A nanobody against ferredoxin-thioredoxin reductase

The target was the catalytic chain of ferredoxin-thioredoxin reductase from Synechocystis sp.

Target sequence: MTSSDTQNNKTLAAMKNFAEQYAKRTDTYFCSDLSVTAVVIEGLARHKEELGSPLCPCRHYEDKEAEVKNTFWNCPCVPMRERKECHCMLFLTPDNDFAGDAQDIPMETLEEVKASMA

Starting nanobody, numbered sequentially rather than by an antibody scheme: EVQLLESGGGEVQPGGSLRLSCAASGFSFVLSAVSWYRQAPGKQREWVSVIRLAGATSYAESVKGRFTISRDNAKNTLYLQMSSLRAEDTAVYYCAKSAYGDGRGSLDEVEYWGQGTLVTVKP

Predicted starting complex, target first:
């Protein structure tokens, strides 16, 4: 593995841990389809690597650096912190139609999704 | 930067079929909810269908069972397979990118619109 691949896996694991801990702390759940969860976590890891912060990966930004400084969309974003509204479908309240019953996701699942997105 | 380019519109007889395509670029297609909307002459633009992250779909009641939305993430292309077409399906069809991944079928969630492709169902 290259040095870049090793750093990327470390960041992916950190974002996985963040997501699992935050879901548990907030009583929210991952999507019933964990491939959604994996895609979003990979996106957070990519933004963490590229921008230094886990800017929401599901939005288009004219200027990502400016959005990182603004902080509003840095995960957990203001809508999620204030209202438990995660439009990336990462943190879902139990009454959401897409909510599963998991608050953990296997690292292998993240690695498989990352490889398929190459 | 962001581009959504629709194609596949045309004239068709009642009961016929058409497949619309939308070539997308300039954003992360796999992380986006993408939708079809339509606008008949003299009417407001209305939601038709959405496909979300990992393929969850929803349809307007007027098209359920007749239209199928799909996506090819490798080709960054959104599709709408239309069958059992009726005169009321005559409209300009628009590809749309939602600002959010969960796509709820509202107009105010749309971040970018395509230029549209005309579907005419002959009387």
């Amino acid at each position: 593995m290259t040095s870049s691949d090793t750093q990327n896996n470390k960041t992916l694991a950190a974002m996985k841990n963040f997501a699992e801990q935050y879901a548990k702390r907030t009583d929210t759940y991952f999507c019933s389809d964990l491939s959604v969860t994996a895609v979003v976590i990979e996106g957070l890891a990519r933004h963490k690597e590229e921008l230094g912060s886990p800017l929401c990966p599901c939005r288009h930004y004219e200027d990502k650096e400016a959005e990182v400084k603004n902080t509003f969309w840095n995960c957990p974003c203001v809508p999620m912190r204030e209202r438990k509204e995660c439009h990336c479908m990462l943190f879902l309240t139990p009454d959401n139609d897409f909510a599963g019953d998991a608050q953990d996701i296997p690292m292998e699942t993240l690695e498989e999704v990352k490889a398929s997105m190459a | 930067e962001v581009q959504l380019l629709e194609s596949g519109g045309g004239e068709v007889q009642p009961g016929g079929s058409l497949r619309l395509s939308c070539a997308a670029s300039g954003f992360s297609f796999v992380l986006s909810a993408v939708s079809w909307y339509r606008q008949a002459p003299g009417k407001q633009r209305e939601w038709v269908s959405v496909i979300r992250l990992a393929g969850a779909t929803s349809y307007a009641e007027s098209v359920k069972g007749r239209f199928t939305i799909s996506r090819d993430n490798a080709k960054n292309t959104l599709y709408l397979q239309m069958s059992s077409l009726r005169a009321e399906d005559t409209a300009v069809y628009y590809c749309a990118k939602s600002a959010y991944g969960d796509g709820r079928g509202s107009l105010d969630e749309v971040e970018y619109w395509g230029q549209g492709t005309l579907v005419t169902v002959k009387p």

Every structure and every effect on binding described here was computed, not measured.

The first trial made the mutations F29I and A99E in the starting design, which served as the parent. Binder Phe29 in CDR1 had no lasting target contact, and Ala99 in CDR3 grazed target Cys58 and Arg59. In the prediction, the pair seemed to diminish affinity greatly. No reliable binding arrangement emerged, and the loss could not be assigned to either mutation.

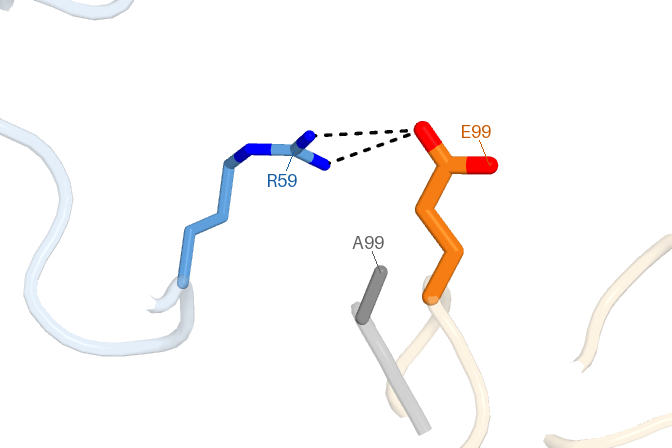
A99E near target Arg59, with the old side chain in gray, the new one in orange and the target in blue. Dashes in these pictures mark polar contacts in a single prediction; a bond that most other predictions lack is treated as absent in the text.

The second trial combined L31V and A54R. Binder Leu31 in CDR1 lay against target Val39 and Pro57, and Ala54 in CDR2 against target Val36. Compared with the parent, the pair produced much looser predicted binding. The mutant's placement was uncertain. Shortening one nonpolar side chain or setting a long, charged one beside a valine could each have spoiled the fit.

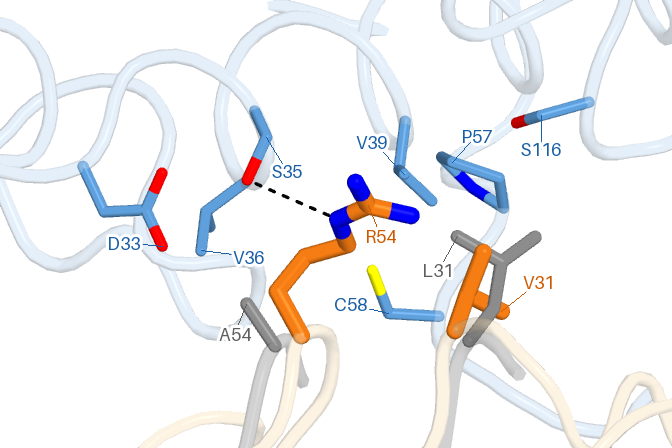
L31V and A54R with target residues including Val36, Val39 and Pro57.

In the third trial, Y100L and D102W altered CDR3. Binder Tyr100 rested on target Arg59 and His87, while Asp102 touched target His87 and Met89 and shared a backbone hydrogen bond with that histidine. The mutations weakened predicted binding. No dependable complex showed whether the lost ring or the added bulk mattered more.

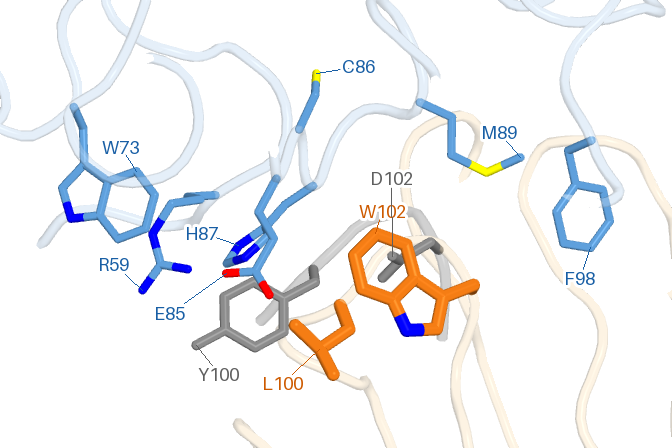
Y100L and D102W with target residues including Arg59, His87 and Met89.

The fourth trial, L53V, shortened a CDR2 leucine that sat against target Val36. The calculation flagged a probable affinity loss. Binder Val53 touched target Val36 and Met89, and binder Arg104 reached target Glu85. However, binder Val2 left target His60, binder Leu31 left target Pro57, and binder Asp102 lost its backbone hydrogen bond. The shorter side chain may have shifted how the nanobody sat.

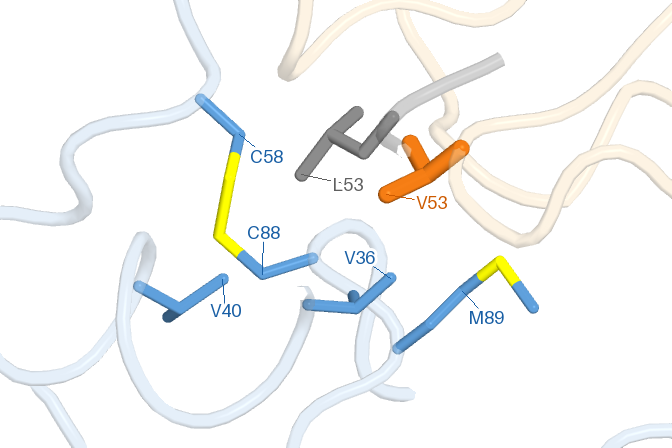
L53V with target Val36, Val40, Cys58, Cys88 and Met89.

The fifth trial, L53W, replaced the same leucine, beside target Val36, with tryptophan. Predicted affinity afterward was sharply reduced. The nanobody had no convincing placement, suggesting that a large, rigid ring did not fit this nonpolar site.

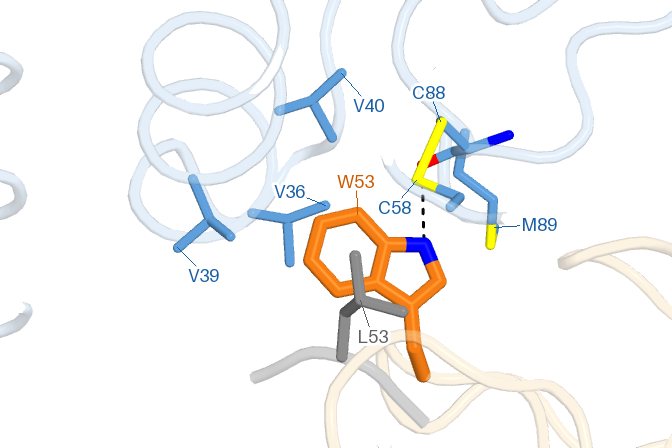
L53W with target residues including Val36, Val39 and Val40.

The sixth trial, K97W, changed a CDR3 lysine that only brushed target Cys58 and His60. As a result, computed affinity decreased steeply. No trustworthy complex was obtained, and the lysine's faint contacts did not explain so large an effect.

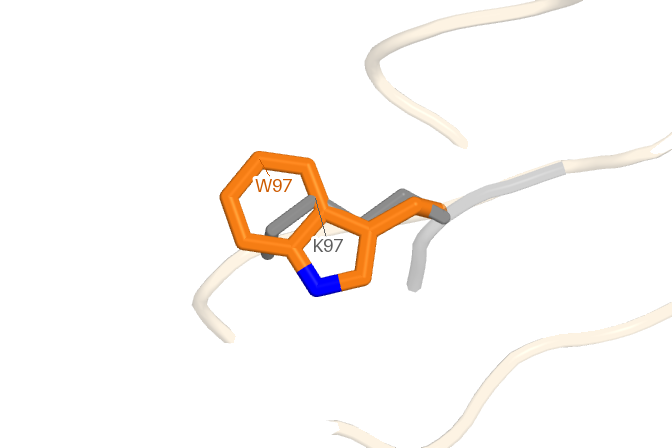
K97W, with the old binder laid onto the new pose and no target residue near enough to draw.

The seventh trial paired A99F with Y112S. Binder Ala99 skimmed target Cys58 and Arg59, while Tyr112 in CDR3 leaned on target His60 and hydrogen-bonded to it and to target Glu62. The pair seemed to diminish modelled affinity severely. The bound arrangement was unresolved. Crowding at binder position 99 and removal of the tyrosine's interactions were both plausible causes.

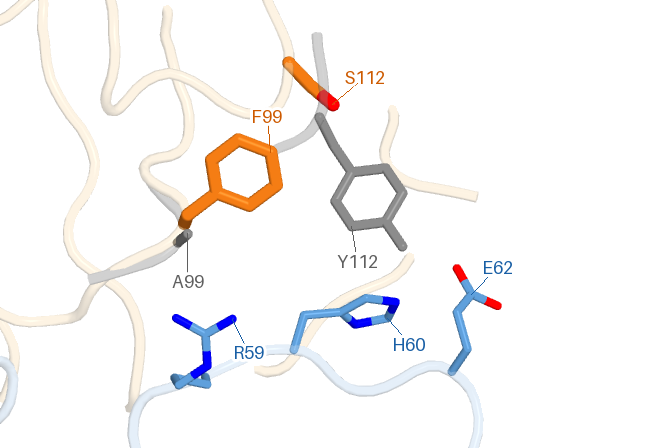
A99F and Y112S with target Arg59, His60 and Glu62.

In the eighth trial, L53M and D102T replaced the binder leucine on target Val36 and the aspartate on target His87 and Met89. Relative to the parent, they produced roughly equivalent predicted binding and were not kept. Binder Met53 reached target Val36, Val40, Cys58 and Cys88, whereas Thr102 hardly met the aspartate's former partners. Binder Gly26 gained a backbone hydrogen bond to target His60, and binder Glu111 a salt bridge with target Arg59. Gains and losses may have cancelled.

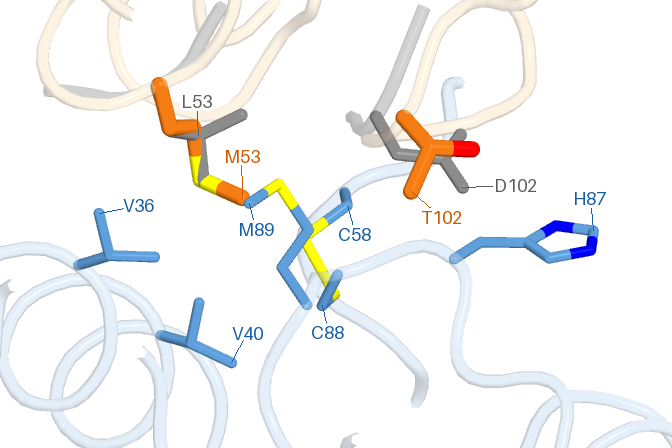
L53M and D102T with target residues including Val36, Val40, His87 and Met89.

The ninth trial brought L53W and A99E together, where the parent touched target Val36 and, faintly, target Cys58 and Arg59. The combination greatly weakened predicted binding. No credible complex formed. Since L53W had done similar harm alone, the result said little about the glutamate.

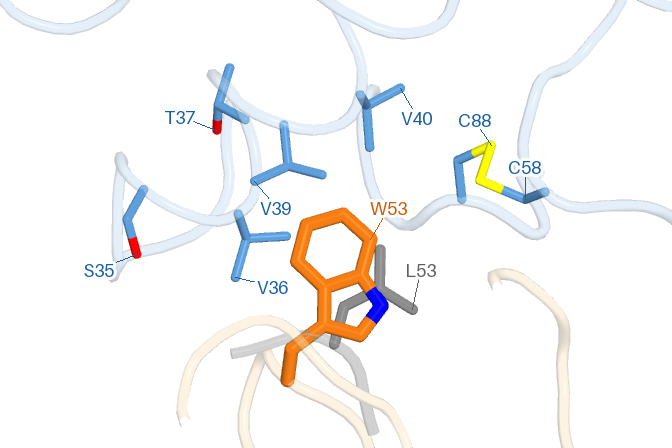
L53W with target residues including Ser35, Val36, Val39 and Val40.

The tenth trial made A56S and S106G. Binder Ala56 in CDR2 just reached target Phe98, and Ser106 in CDR3 had no persistent partner. The calculation flagged little change in affinity, and the parent stayed. Both new residues remained as peripheral as the old. Binder Gly26 and Glu111 gained the same bonds as in the eighth trial, and binder Asp102 met target Phe98. These gains perhaps offset the loss of the aspartate's backbone hydrogen bond and of the bond from binder Tyr112 to target Glu62.

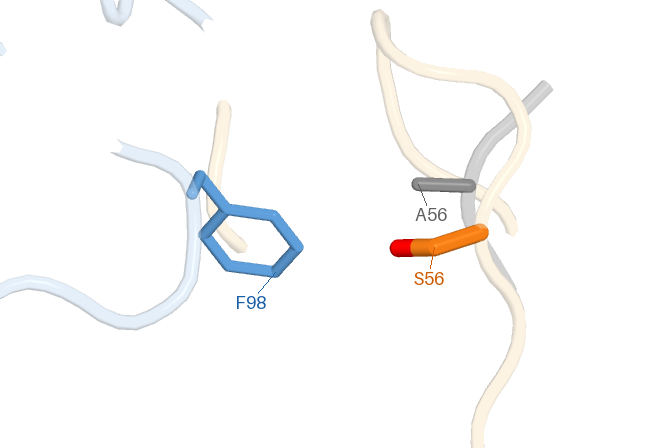
A56S beside target Phe98.

The eleventh trial, D102Y, changed only the binder aspartate that lay against target His87 and Met89. Expected affinity afterward was reduced. The mutant could not be placed with confidence. As with the earlier tryptophan, an aromatic ring may have been too bulky here.

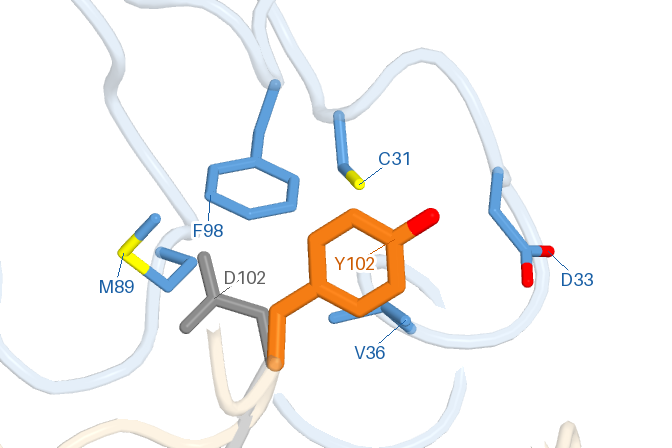
D102Y, with the old binder laid onto the new pose, near target residues including Asp33, Met89 and Phe98.

The twelfth trial, K97T, returned to the binder lysine at the edge of target Cys58 and His60. As a result, predicted affinity fell far below the parent's. No reliable complex appeared. With both a large and a small replacement faring badly, the lysine may have been supporting the shape of CDR3.

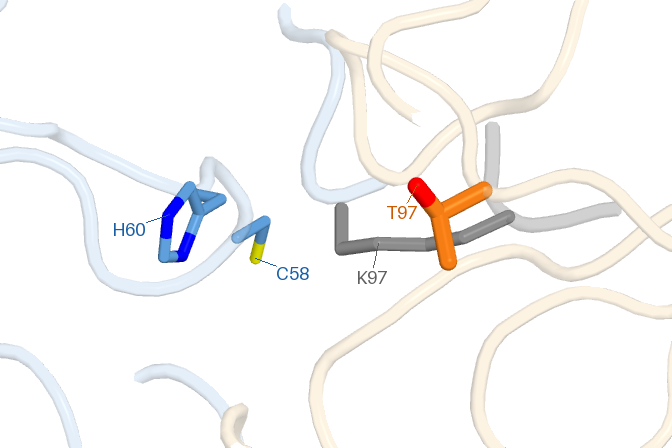
K97T with target Cys58 and His60.

The thirteenth trial joined D102Q with E111S. Binder Asp102 contacted target His87 and Met89, and Glu111 in CDR3 lightly touched target His60. The pair seemed to diminish predicted affinity, though with some doubt. Binder Gln102 kept the backbone hydrogen bond and the methionine contact but no longer lay against the histidine, and Ser111 had no steady partner. Those losses may have outweighed new contacts of binder Arg52 with target Met89 and binder Ala54 with target Ser35.

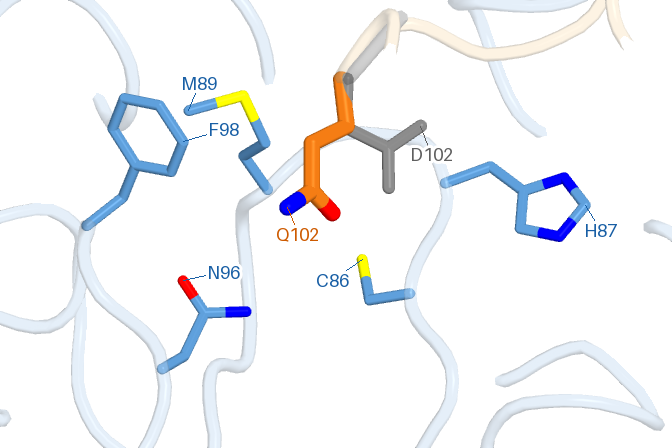
D102Q with target residues including His87, Met89 and Phe98.

The fourteenth trial, L31Y with L53I, replaced the binder leucine on target Val39 and Pro57 and the one on target Val36. Compared with the parent, the pair produced much tighter predicted binding, and the mutant became the new parent. Binder Tyr31 retained the leucine's contacts, extended to target Gly43 and Met117, and hydrogen-bonded to target Glu42 and Arg46. Binder Ile53 covered target Val36 and Val39. Binder Val30 and Ala54 met target Met117 and Ser35, respectively, although binder Tyr112 lost its bond to target Glu62. The tyrosine ring plausibly used the room left by a glycine on the target helix while its hydroxyl reached polar neighbours, but neither mutation was tested alone.

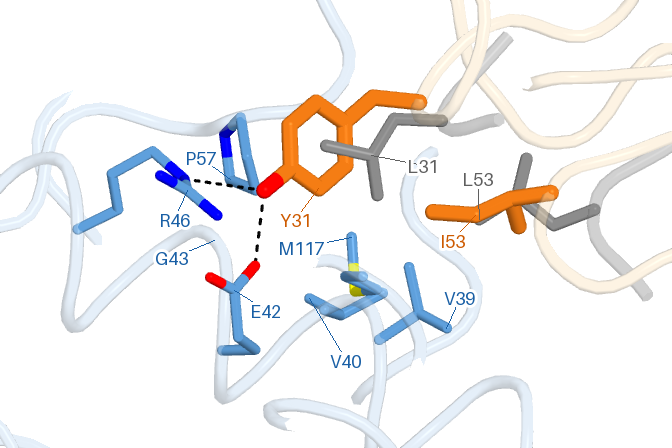
L31Y and L53I with target residues including Val39, Glu42, Gly43, Arg46 and Met117.

The fifteenth trial added A99E and G101A to this parent. Binder Ala99 grazed target Cys58 and Arg59, and Gly101 in CDR3 was hydrogen-bonded to target His87, backbone to backbone. The mutations improved predicted binding, and both were carried forward. Binder Glu99 formed a salt bridge with target Arg59, while Ala101 kept the backbone bond and settled against target Cys58. Binder Arg104 gained a hydrogen bond to target Asn96, a salt bridge with target Asp97 and contact with target Phe98. Charge pairing and a stiffer loop could both have helped. The earlier losses with A99E may therefore have reflected its companion mutations or the different parent.

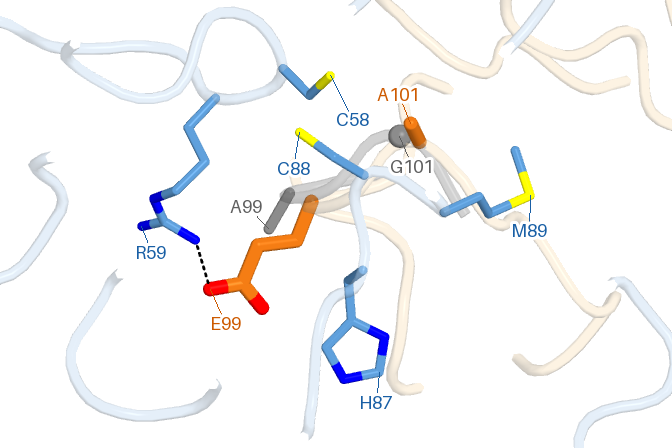
A99E and G101A with target residues including Cys58, Arg59 and His87.

The sixteenth trial, A56L, enlarged a CDR2 alanine that had no consistent target contact in this parent. Predicted affinity afterward was improved, and the mutation was kept. Binder Leu56 rested against target Phe98, although binder Tyr100 lost contact with target Arg59. Leucine probably supplied the nonpolar reach to the aromatic ring that alanine and serine lacked.

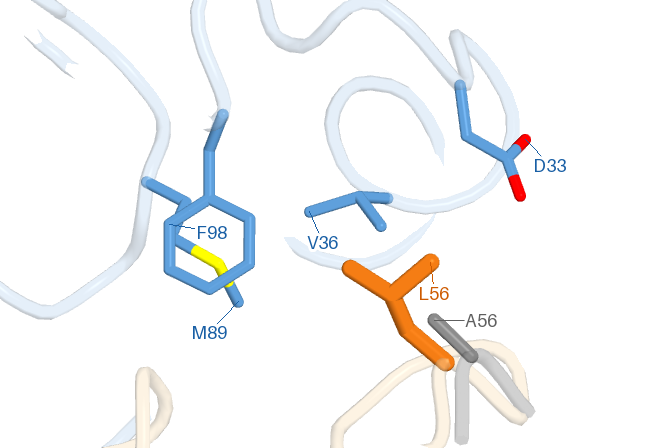
A56L with target Asp33, Val36, Met89 and Phe98.

The best design overall carried L31Y, L53I, A56L, A99E and A101 in place of Gly101 (G101A). Its interface was modelled with confidence, and its predicted binding was far better than that of the starting nanobody.

Final sequence: EVQLLESGGGEVQPGGSLRLSCAASGFSFVYSAVSWYRQAPGKQREWVSVIRIAGLTSYAESVKGRFTISRDNAKNTLYLQMSSLRAEDTAVYYCAKSEYADGRGSLDEVEYWGQGTLVTVKP

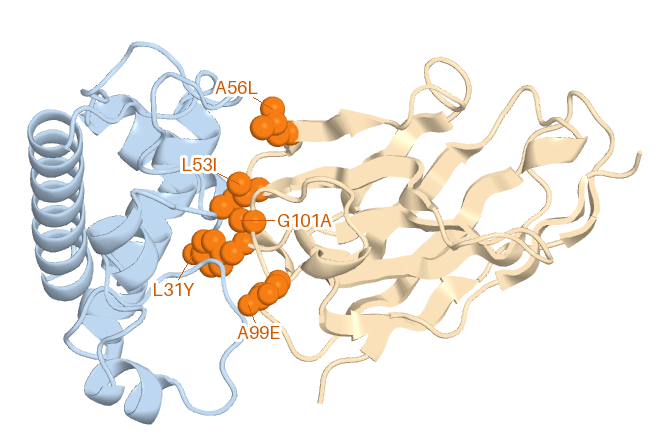
The whole final complex, with the target in pale blue, the binder in pale orange and side chains that differ from the start as orange spheres.

Along the target helix, the predictions favored tyrosine at binder position 31 together with a medium-sized aliphatic residue at 53. In the final model these covered target Val36, Val39, Gly43 and nearby Pro57 and Met117, and the tyrosine's hydrogen bond to target Glu42 persisted, unlike that to Arg46. Leucine was favored at binder position 56, against target Phe98. In CDR3, the favored pairing was glutamate at 99, opposite target Arg59, and alanine at 101, with its backbone bonded to target His87. Binder Tyr100 and Asp102 also engaged that histidine, binder Arg104 paired with target Asp97, and binder Tyr112 lay on target His60.

The predictions disfavored tryptophan and probably valine at binder position 53, tyrosine at 102, and both replacements of binder Lys97. Overall, they favored extending nonpolar contact where there was room and meeting the target's charged residues with complementary groups, while keeping the CDR3 backbone paired with target His87.